The target is UPF0235 protein KC929_02990, from a Patescibacteria bacterium.

Target sequence: MENKIRIAVRVQPNARVNRVEKVGVVSYRVMTTASPEAGKANQAVIKLLAKHLGVAASLITLISGGNARDKVFQIQT

Starting antibody Fv, numbered sequentially along each of VH and VL: VH: EVQLAESGGGLVQPGGSLRLSCAASGFTLSIYNMHWVRQVTGNGLEWVSTIDVDGETYYSDSVKGRFTVSRENAKNALFLQINGLRAGDTAVYYCARFIVIVSSGRLLWGRGTLVTVSS VL: DIQMTQSPSSLSASLGDRVTITCRASQTIDDYLNWYQQKPGKAPKLLIYGASNLQIGVPSRFSGSGSGTDFTLTISSLQPEDFATYYCQQINSSTPITFGQGTRLEIK

The two are predicted to dock like this:
């Protein structure tokens, strides 16, 4: 197994709460209070995922979907 | 080759103290949440303490105020200072890394170190 | 905190029996549920991770199911080496991580 895992994330920006929900084996829905501006939402999502997974945010990299609600992140483990 | 190894257990009288150590090899300890879990002989597993990647510490109610978790990045090691020991603290103490990802390589336990508190 | 209620606390079964152990969480933990086997004097051994995924090297007679709050570990045909205590563990909340009280499996 590689030390890198990819996860699919559906992002809901401008939410009332910050929340991470697992919806599949490698699939998540992330709600963030951050604005939908891609840079801000992406950083907020990375921080929420890091907290949820118990790893440093520096281990999480956006791979695709920078301006889209459907994103792929890579986690170095 | 990813491993955790605990040490520092032993026999101690009530009210005494020990410092437990957990050496990590094959990975950088400071970029993961790290945990202490204990088991009284013949009883279940009990979470004791967590230090998260931001350095925030958390304790079970049974050990708050008596136990302190810490890490030393230069030594790649996790520590648990256990003070004011009681008979109920007699247990095997494990360090562990638990990550919420489906790969088995993300769930690590040490071999455990025995702490015995006897009057 | 998320309470994990495991049942039964002990059970006796014969070789070849199908054994079922249950674990219930006080609130949803999605599928963040692991099952461990522990033999006396040994550290816990991971059997099932993520509610239903068999750890490499674990015999296929072990299986896990469930999501949300209700989870089951099944041994389809009990073998002599399955005499052990079994624990569930939730990791949905990294602090605190909580365990079931354990199920001691005795072979008649």
């Amino acid at each position: 197994m590689e030390n890198k895992i990819r996860i699919a994330v559906r992002v809901q920006p401008n939410a009332r709460v910050n929340r991470v929900e697992k919806v599949g084996v490698v699939s998540y829905r992330v709600m963030t209070t951050a604005s939908p501006e891609a840079g801000k939402a992406n950083q907020a999502v990375i921080k929420l995922l890091a907290k949820h997974l118990g790893v440093a945010a520096s281990l999480i990299t956006l791979i695709s979907g920078g301006n889209a609600r459907d994103k792929v992140f890579q986690i170095q483990t | 080759e990813v491993q955790l190894a605990e040490s520092g257990g032993g026999l101690v009288q009530p009210g005494g103290s020990l410092r437990l150590s957990c050496a990590a090899s094959g990975f950088t300890l400071s970029i993961y949440n790290m945990h202490w879990v204990r088991q009284v002989t013949g009883n279940g597993l009990e979470w004791v303490s967590t230090i998260d990647v931001d350095g925030e510490t958390y304790y079970s109610d049974s050990v708050k105020g008596r136990f302190t978790v810490s890490r030393e990045n230069a030594k790649n090691a996790l520590f648990l200072q256990i003070n004011g020991l009681r008979a109920g603290d007699t247990a095997v103490y494990y360090c562990a890394r638990f990550i919420v990802i489906v790969s088995s390589g993300r769930l690590l336990w040490g071999r455990g170190t025995l702490v015995t508190v006897s009057s | 905190d998320i309470q994990m209620t495991q049942s039964p606390s002990s059970l006796s079964a014969s070789l070849g029996d199908r054994v079922t152990i249950t674990c219930r969480a006080s609130q949803t933990i999605d599928d963040y549920l692991n099952w461990y086997q522990q033999k006396p004097g040994k550290a816990p051994k991971l059997l099932i991770y993520g509610a239903s995924n068999l750890q490499i090297g674990v015999p296929s007679r072990f299986s896990g199911s469930g999501s949300g709050t209700d989870f089951t570990l099944t041994i389809s045909s009990l073998q002599p080496e399955d005499f052990a205590t079994y624990y569930c563990q939730q990791i949905n909340s990294s602090t605190p991580i909580t365990f079931g009280q354990g199920t001691r499996l005795e072979i008649k």

Every structure and every effect on binding described here comes from a computational model's judgement of the interface, with nothing measured.

The first mutant combines VH isoleucine 99 to proline, VH valine 102 to serine and VL tyrosine 32 to phenylalanine. VH Ile99 rests against target Val55 and VH Val102 against target Val25, while VL Tyr32 lies against target Lys22 and His52 and hydrogen-bonds to the histidine. The combination is predicted to weaken binding, and the model cannot place the antibody reliably. Proline restricts the backbone, serine gives up nonpolar surface and phenylalanine lacks the hydroxyl, so any of them could be responsible.

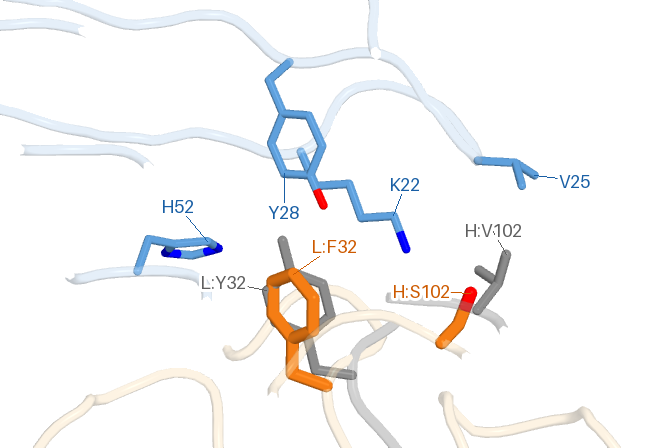
VL tyrosine 32 to phenylalanine and VH valine 102 to serine near target Lys22, Val25 and His52, with old side chains gray, new ones orange and target residues blue. Only one of the repeated predictions is pictured each time, with dashes for its possible hydrogen bonds; the text goes by what most predictions agree on, which may be fewer bonds.

Again from the starting design come VH aspartate 52 to glutamine, VH serine 103 to alanine and VL tyrosine 32 to phenylalanine. VH Asp52 forms a salt bridge with target Lys51, VH Ser103 grazes target Ile5, and VL Tyr32 hydrogen-bonds to target His52. Computed binding goes down, with no dependable arrangement of the complex. Losing both a charge pair and a hydroxyl is a plausible cause.

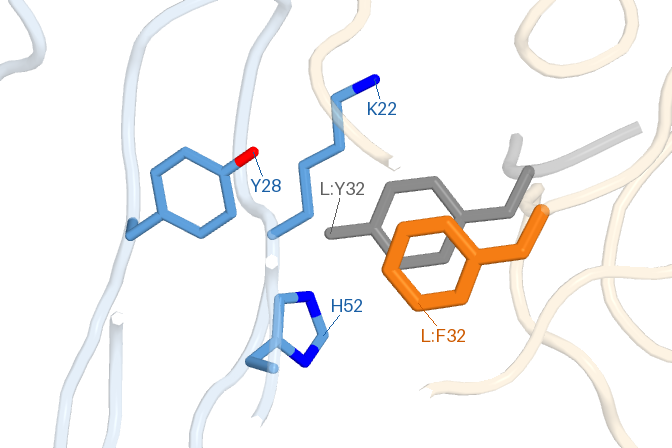
VL tyrosine 32 to phenylalanine beside target Lys22, Tyr28 and His52.

VH isoleucine 31 to phenylalanine alters a CDR-H1 residue that touches target Ala56 and Leu59 and shares a backbone hydrogen bond with Ala56. This replacement is predicted to be advantageous, and the mutant becomes the best design so far. The ring may cover this small nonpolar patch well, but its partners are the same as before, so the contacts do not explain the gain.

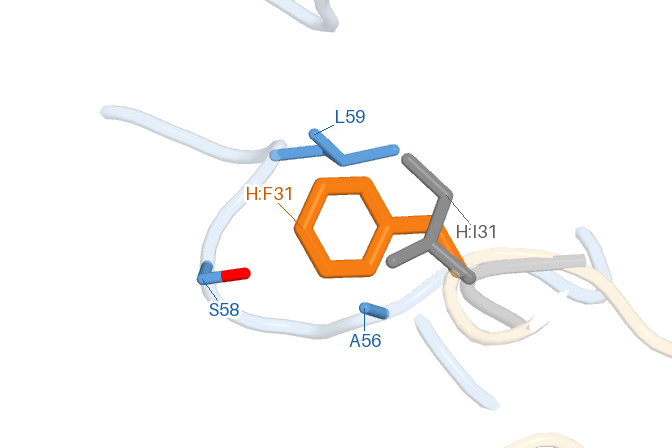
VH isoleucine 31 to phenylalanine beside target Ala56, Ser58 and Leu59.

In CDR-H3, VH isoleucine 101 to phenylalanine enlarges a side chain that sits against target Ile5 and Leu53. The change is predicted to be tolerated, without enough benefit to be kept. The ring retains those neighbours and reaches target Ile75, suggesting that this hydrophobic cluster has room for an aromatic group but does not need one.

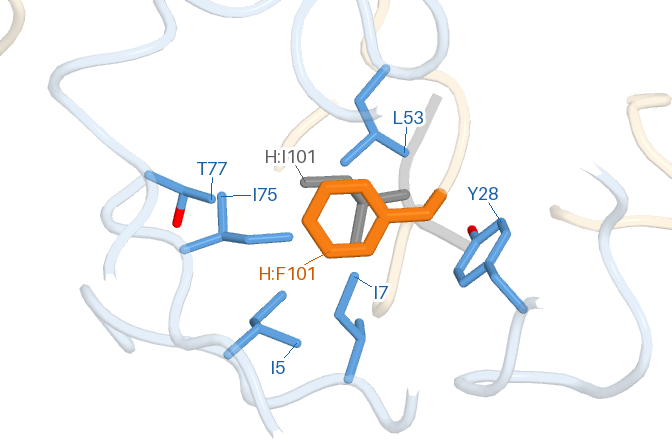
VH isoleucine 101 to phenylalanine among target Ile5, Leu53 and Ile75.

The next mutant pairs VL aspartate 31 to tyrosine with VL tyrosine 32 to tryptophan. The aspartate makes a salt bridge to target Lys22, and the original tyrosine contacts both Lys22 and His52. It scores below the best design so far. VL Tyr31 hydrogen-bonds to the backbone of target Val23, and VL Trp32 touches only Lys22. The new bond apparently cannot repay the loss of the salt bridge and the link to His52.

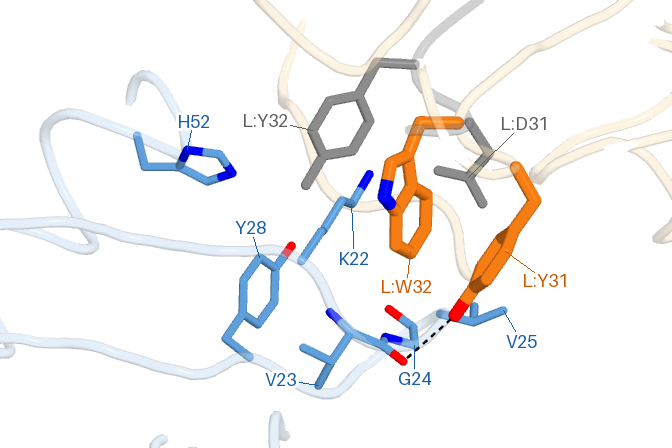
VL aspartate 31 to tyrosine and VL tyrosine 32 to tryptophan near target Lys22, Val23 and His52.

In the same loop, VL aspartate 30 to glutamine accompanies VL tyrosine 32 to leucine. VL Asp30 has no lasting contact with the target, whereas VL Tyr32 engages target Lys22 and His52. This mutant is predicted to bind worse. Both new side chains merely brush Lys22. Leucine lacks tyrosine's reach and hydroxyl, which probably matters, though removing a negative charge near the lysine could also contribute.

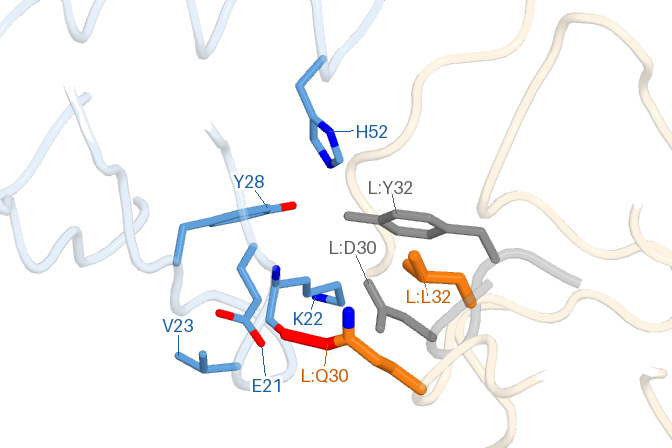
VL aspartate 30 to glutamine and VL tyrosine 32 to leucine near target Glu21, Lys22 and His52.

Back in CDR-H3, VH valine 100 to arginine is tried with VH glycine 105 to serine. The valine touches target Leu53 and shares a backbone hydrogen bond with it, while the glycine has no regular partner. Computed binding goes up, and both replacements are carried forward. VH Arg100 keeps the Leu53 contacts, lies along target His52 and hydrogen-bonds to it, including to its backbone. Helix ends like this one often expose carbonyl oxygens that suit arginine. VH Ser105 stays off the target, so arginine is the likelier contributor, although the pair is not separated.

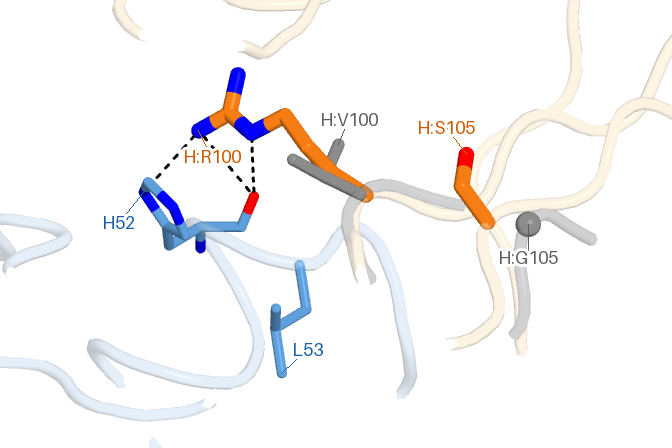
VH valine 100 to arginine and VH glycine 105 to serine, with target His52 and Leu53.

VH phenylalanine 31 to asparagine comes next, together with VH valine 102 to isoleucine. The phenylalanine covers target Ala56 and Leu59, and the valine now leans on target Lys22. Predicted binding holds level, and neither replacement is adopted. VH Asn31 preserves the contacts and the backbone bond, while VH Ile102 spreads across target Ile7, Lys22, Val25 and Val26. Either the changes offset each other or neither matters much.

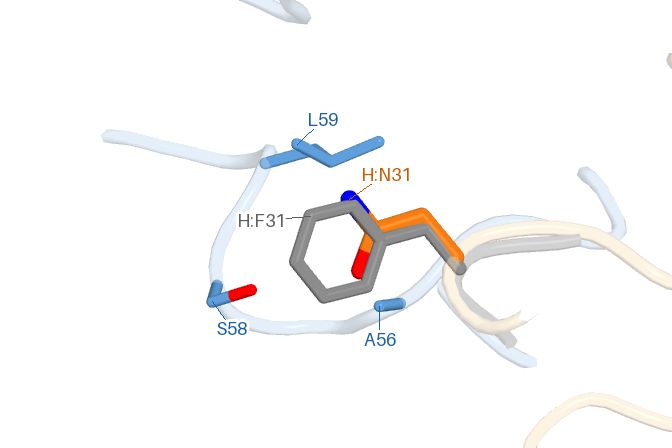
VH phenylalanine 31 to asparagine beside target Ala56, Ser58 and Leu59.

Another mutant carries VH phenylalanine 31 to leucine, VH valine 102 to isoleucine and VH serine 104 to asparagine. The old residues meet target Ala56 and Leu59, Lys22, and the fringe of Ile5, respectively. The set is predicted to be tolerated, leaving the best design so far in place. VH Leu31 keeps the same partners, VH Asn104 has none, and VH Ile102 this time touches only Val25. Its shifting contacts suggest that position 102 has no snug pocket.

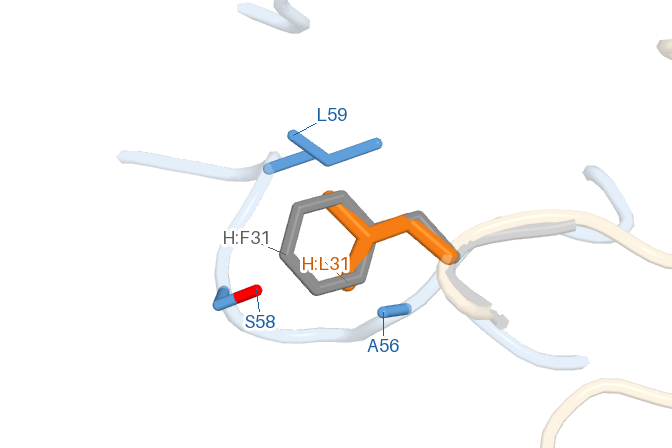
VH phenylalanine 31 to leucine beside target Ala56, Ser58 and Leu59.

VL serine 93 to aspartate changes a CDR-L3 residue that makes no consistent contact with the target. The mutant scores about even with the best design so far and is set aside. The aspartate also finds no partner, which probably explains why its charge makes so little difference.

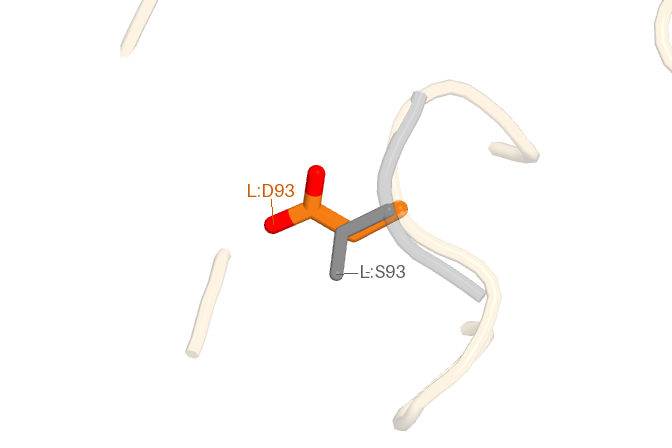
VL serine 93 to aspartate, with no target residue near enough to draw.

In CDR-H1, VH tyrosine 32 to phenylalanine is joined by VH asparagine 33 to histidine. The tyrosine lies against target Val55 and Leu59, and the asparagine sits against target Gly54, bonded backbone to backbone. Together the replacements are predicted to be severely damaging. Yet all those contacts persist, and VH Phe32 even reaches target Thr77, so the contacts do not account for the drop. Histidine may crowd the close approach to Gly54, or the lost hydroxyl may matter.

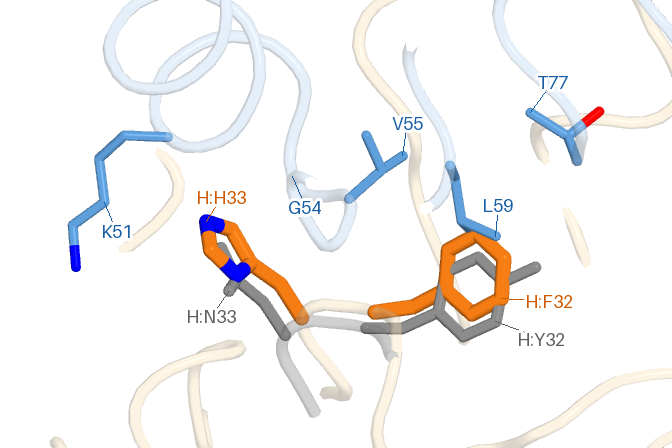
VH tyrosine 32 to phenylalanine and VH asparagine 33 to histidine near target Gly54, Val55, Leu59 and Thr77.

VH arginine 100 to aspartate reverses the charge of the residue that hydrogen-bonds to target His52 and Leu53. The replacement is predicted to weaken binding. VH Asp100 loses those bonds and only skims target Lys22 and Leu53. Being short and unable to donate hydrogen bonds from its charged side chain, it seems poorly matched to the helix end. This single change supports a real role for the arginine in the model.

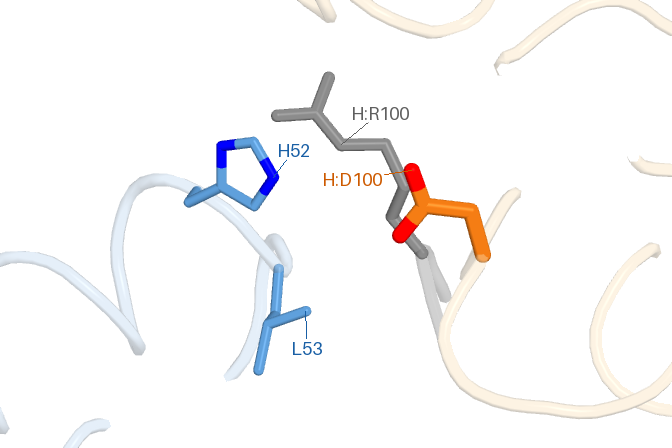
VH arginine 100 to aspartate beside target His52 and Leu53.

VH isoleucine 99 to arginine, VL aspartate 31 to lysine and VL tyrosine 32 to tryptophan are then made together. The original residues supply a hydrophobic contact with target Val55, the salt bridge to target Lys22 and a hydrogen bond to target His52. Computed binding goes down sharply, and the model finds no trustworthy way to dock the antibody. Placing a charge against valine and a lysine opposite a lysine are both likely liabilities, but their shares cannot be told apart from the tryptophan's.

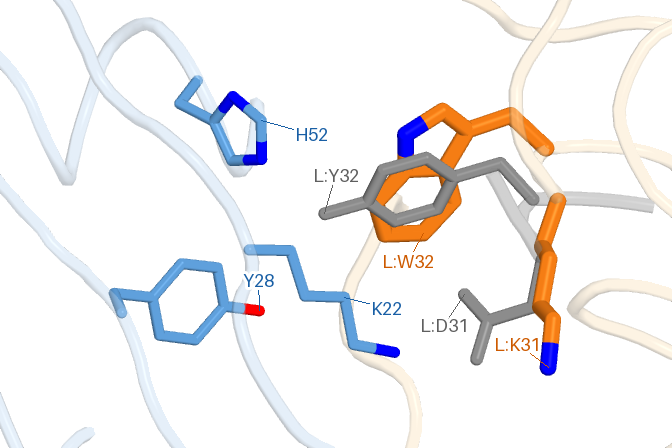
VL aspartate 31 to lysine and VL tyrosine 32 to tryptophan near target Lys22, Tyr28 and His52.

The following mutant has VH phenylalanine 31 to lysine, VH isoleucine 101 to phenylalanine and VH leucine 107 to methionine. VH Phe31 touches target Ala56 and Leu59, VH Ile101 nestles among target Ile5, Leu53 and Ile75, and VH Leu107 is off the interface. Predicted binding is essentially unchanged, so the set is not kept. VH Lys31 adds a hydrogen bond to target Ser58, VH Phe101 extends to target Ile7 and Thr77, and VH Met107 remains uninvolved. Extra contacts evidently need not improve the prediction.

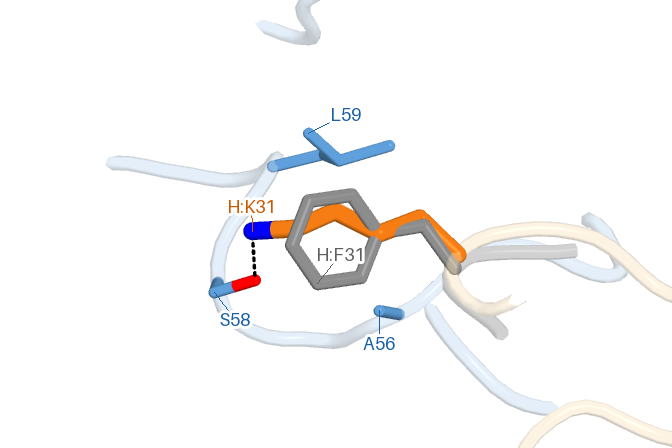
VH phenylalanine 31 to lysine beside target Ala56, Ser58 and Leu59.

In CDR-H2, VH aspartate 52 to isoleucine is paired with VH valine 53 to isoleucine. The aspartate forms the salt bridge to target Lys51, and the valine touches target Val55 and Ala56. This mutant scores below the best design so far. VH Ile52 falls out of contact, and VH Ile53 keeps only Val55. The missing charge pair is the likeliest cause, consistent with the earlier mutant carrying glutamine here, though neither tests it alone.

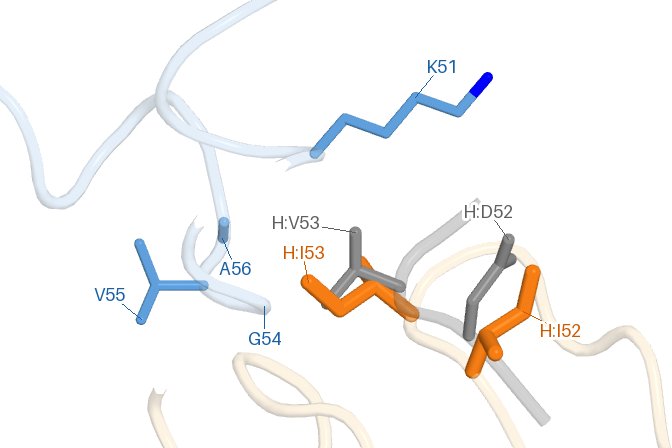
VH aspartate 52 to isoleucine and VH valine 53 to isoleucine near target Lys51, Val55 and Ala56.

VH phenylalanine 31 to lysine and VH leucine 107 to methionine return, now with VL serine 93 to aspartate. Of the old residues, only the phenylalanine contacts the target, at Ala56 and Leu59. The combination is predicted to strengthen binding, and all three replacements are kept. VH Lys31 preserves those contacts, presumably with its hydrocarbon stem, and hydrogen-bonds to target Ser58. The other two stay clear of the target, and VL Tyr32 slips away from target His52. The Ser58 bond may help, but each replacement has already appeared in a mutant with no predicted gain, so none can take sole credit.

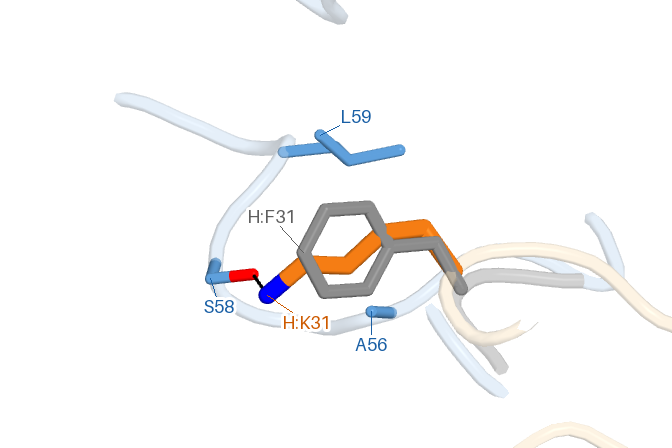
VH phenylalanine 31 to lysine, shown with target Ala56, Ser58 and Leu59.

This last mutant is the best design overall, with a confidently modelled interface, and it is predicted to bind far better than the start. It carries VH Lys31, Arg100, Ser105 and Met107, along with VL Asp93.

Final sequence: VH: EVQLAESGGGLVQPGGSLRLSCAASGFTLSKYNMHWVRQVTGNGLEWVSTIDVDGETYYSDSVKGRFTVSRENAKNALFLQINGLRAGDTAVYYCARFIRIVSSSRMLWGRGTLVTVSS VL: DIQMTQSPSSLSASLGDRVTITCRASQTIDDYLNWYQQKPGKAPKLLIYGASNLQIGVPSRFSGSGSGTDFTLTISSLQPEDFATYYCQQINDSTPITFGQGTRLEIK

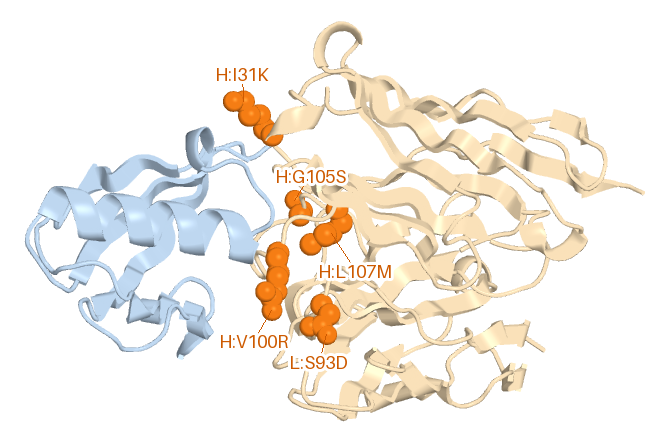
The whole final complex, with the target pale blue, the antibody pale orange and the side chains that differ from the start as orange spheres.

The predictions favor a binder that follows the target's helix end and adjoining loop, from Lys51 to Ala56, with VH 31, 33 and 100 making backbone hydrogen bonds to Ala56, Gly54 and Leu53. At VH 100 they favor a long hydrogen-bond donor, arginine, that reaches His52. VH 31 accepts varied side chains over Ala56 and Leu59, and lysine can also reach Ser58.

Nonpolar side chains at VH 53 and 99, with VH Tyr32, cover target Val55. Isoleucine at VH 101 suffices for the Ile5, Leu53 and Ile75 cluster, and more bulk there or at VH 102 brings no clear predicted gain. On the flanks, the predictions favor aspartates at VH 52 and VL 31 facing target Lys51 and Lys22, with tyrosine at VL 32.

They disfavor aspartate at VH 100 and, on evidence from combined replacements only, losing either salt bridge, replacing VL Tyr32, putting proline or arginine at VH 99, or exchanging VH Tyr32 and Asn33 for phenylalanine and histidine.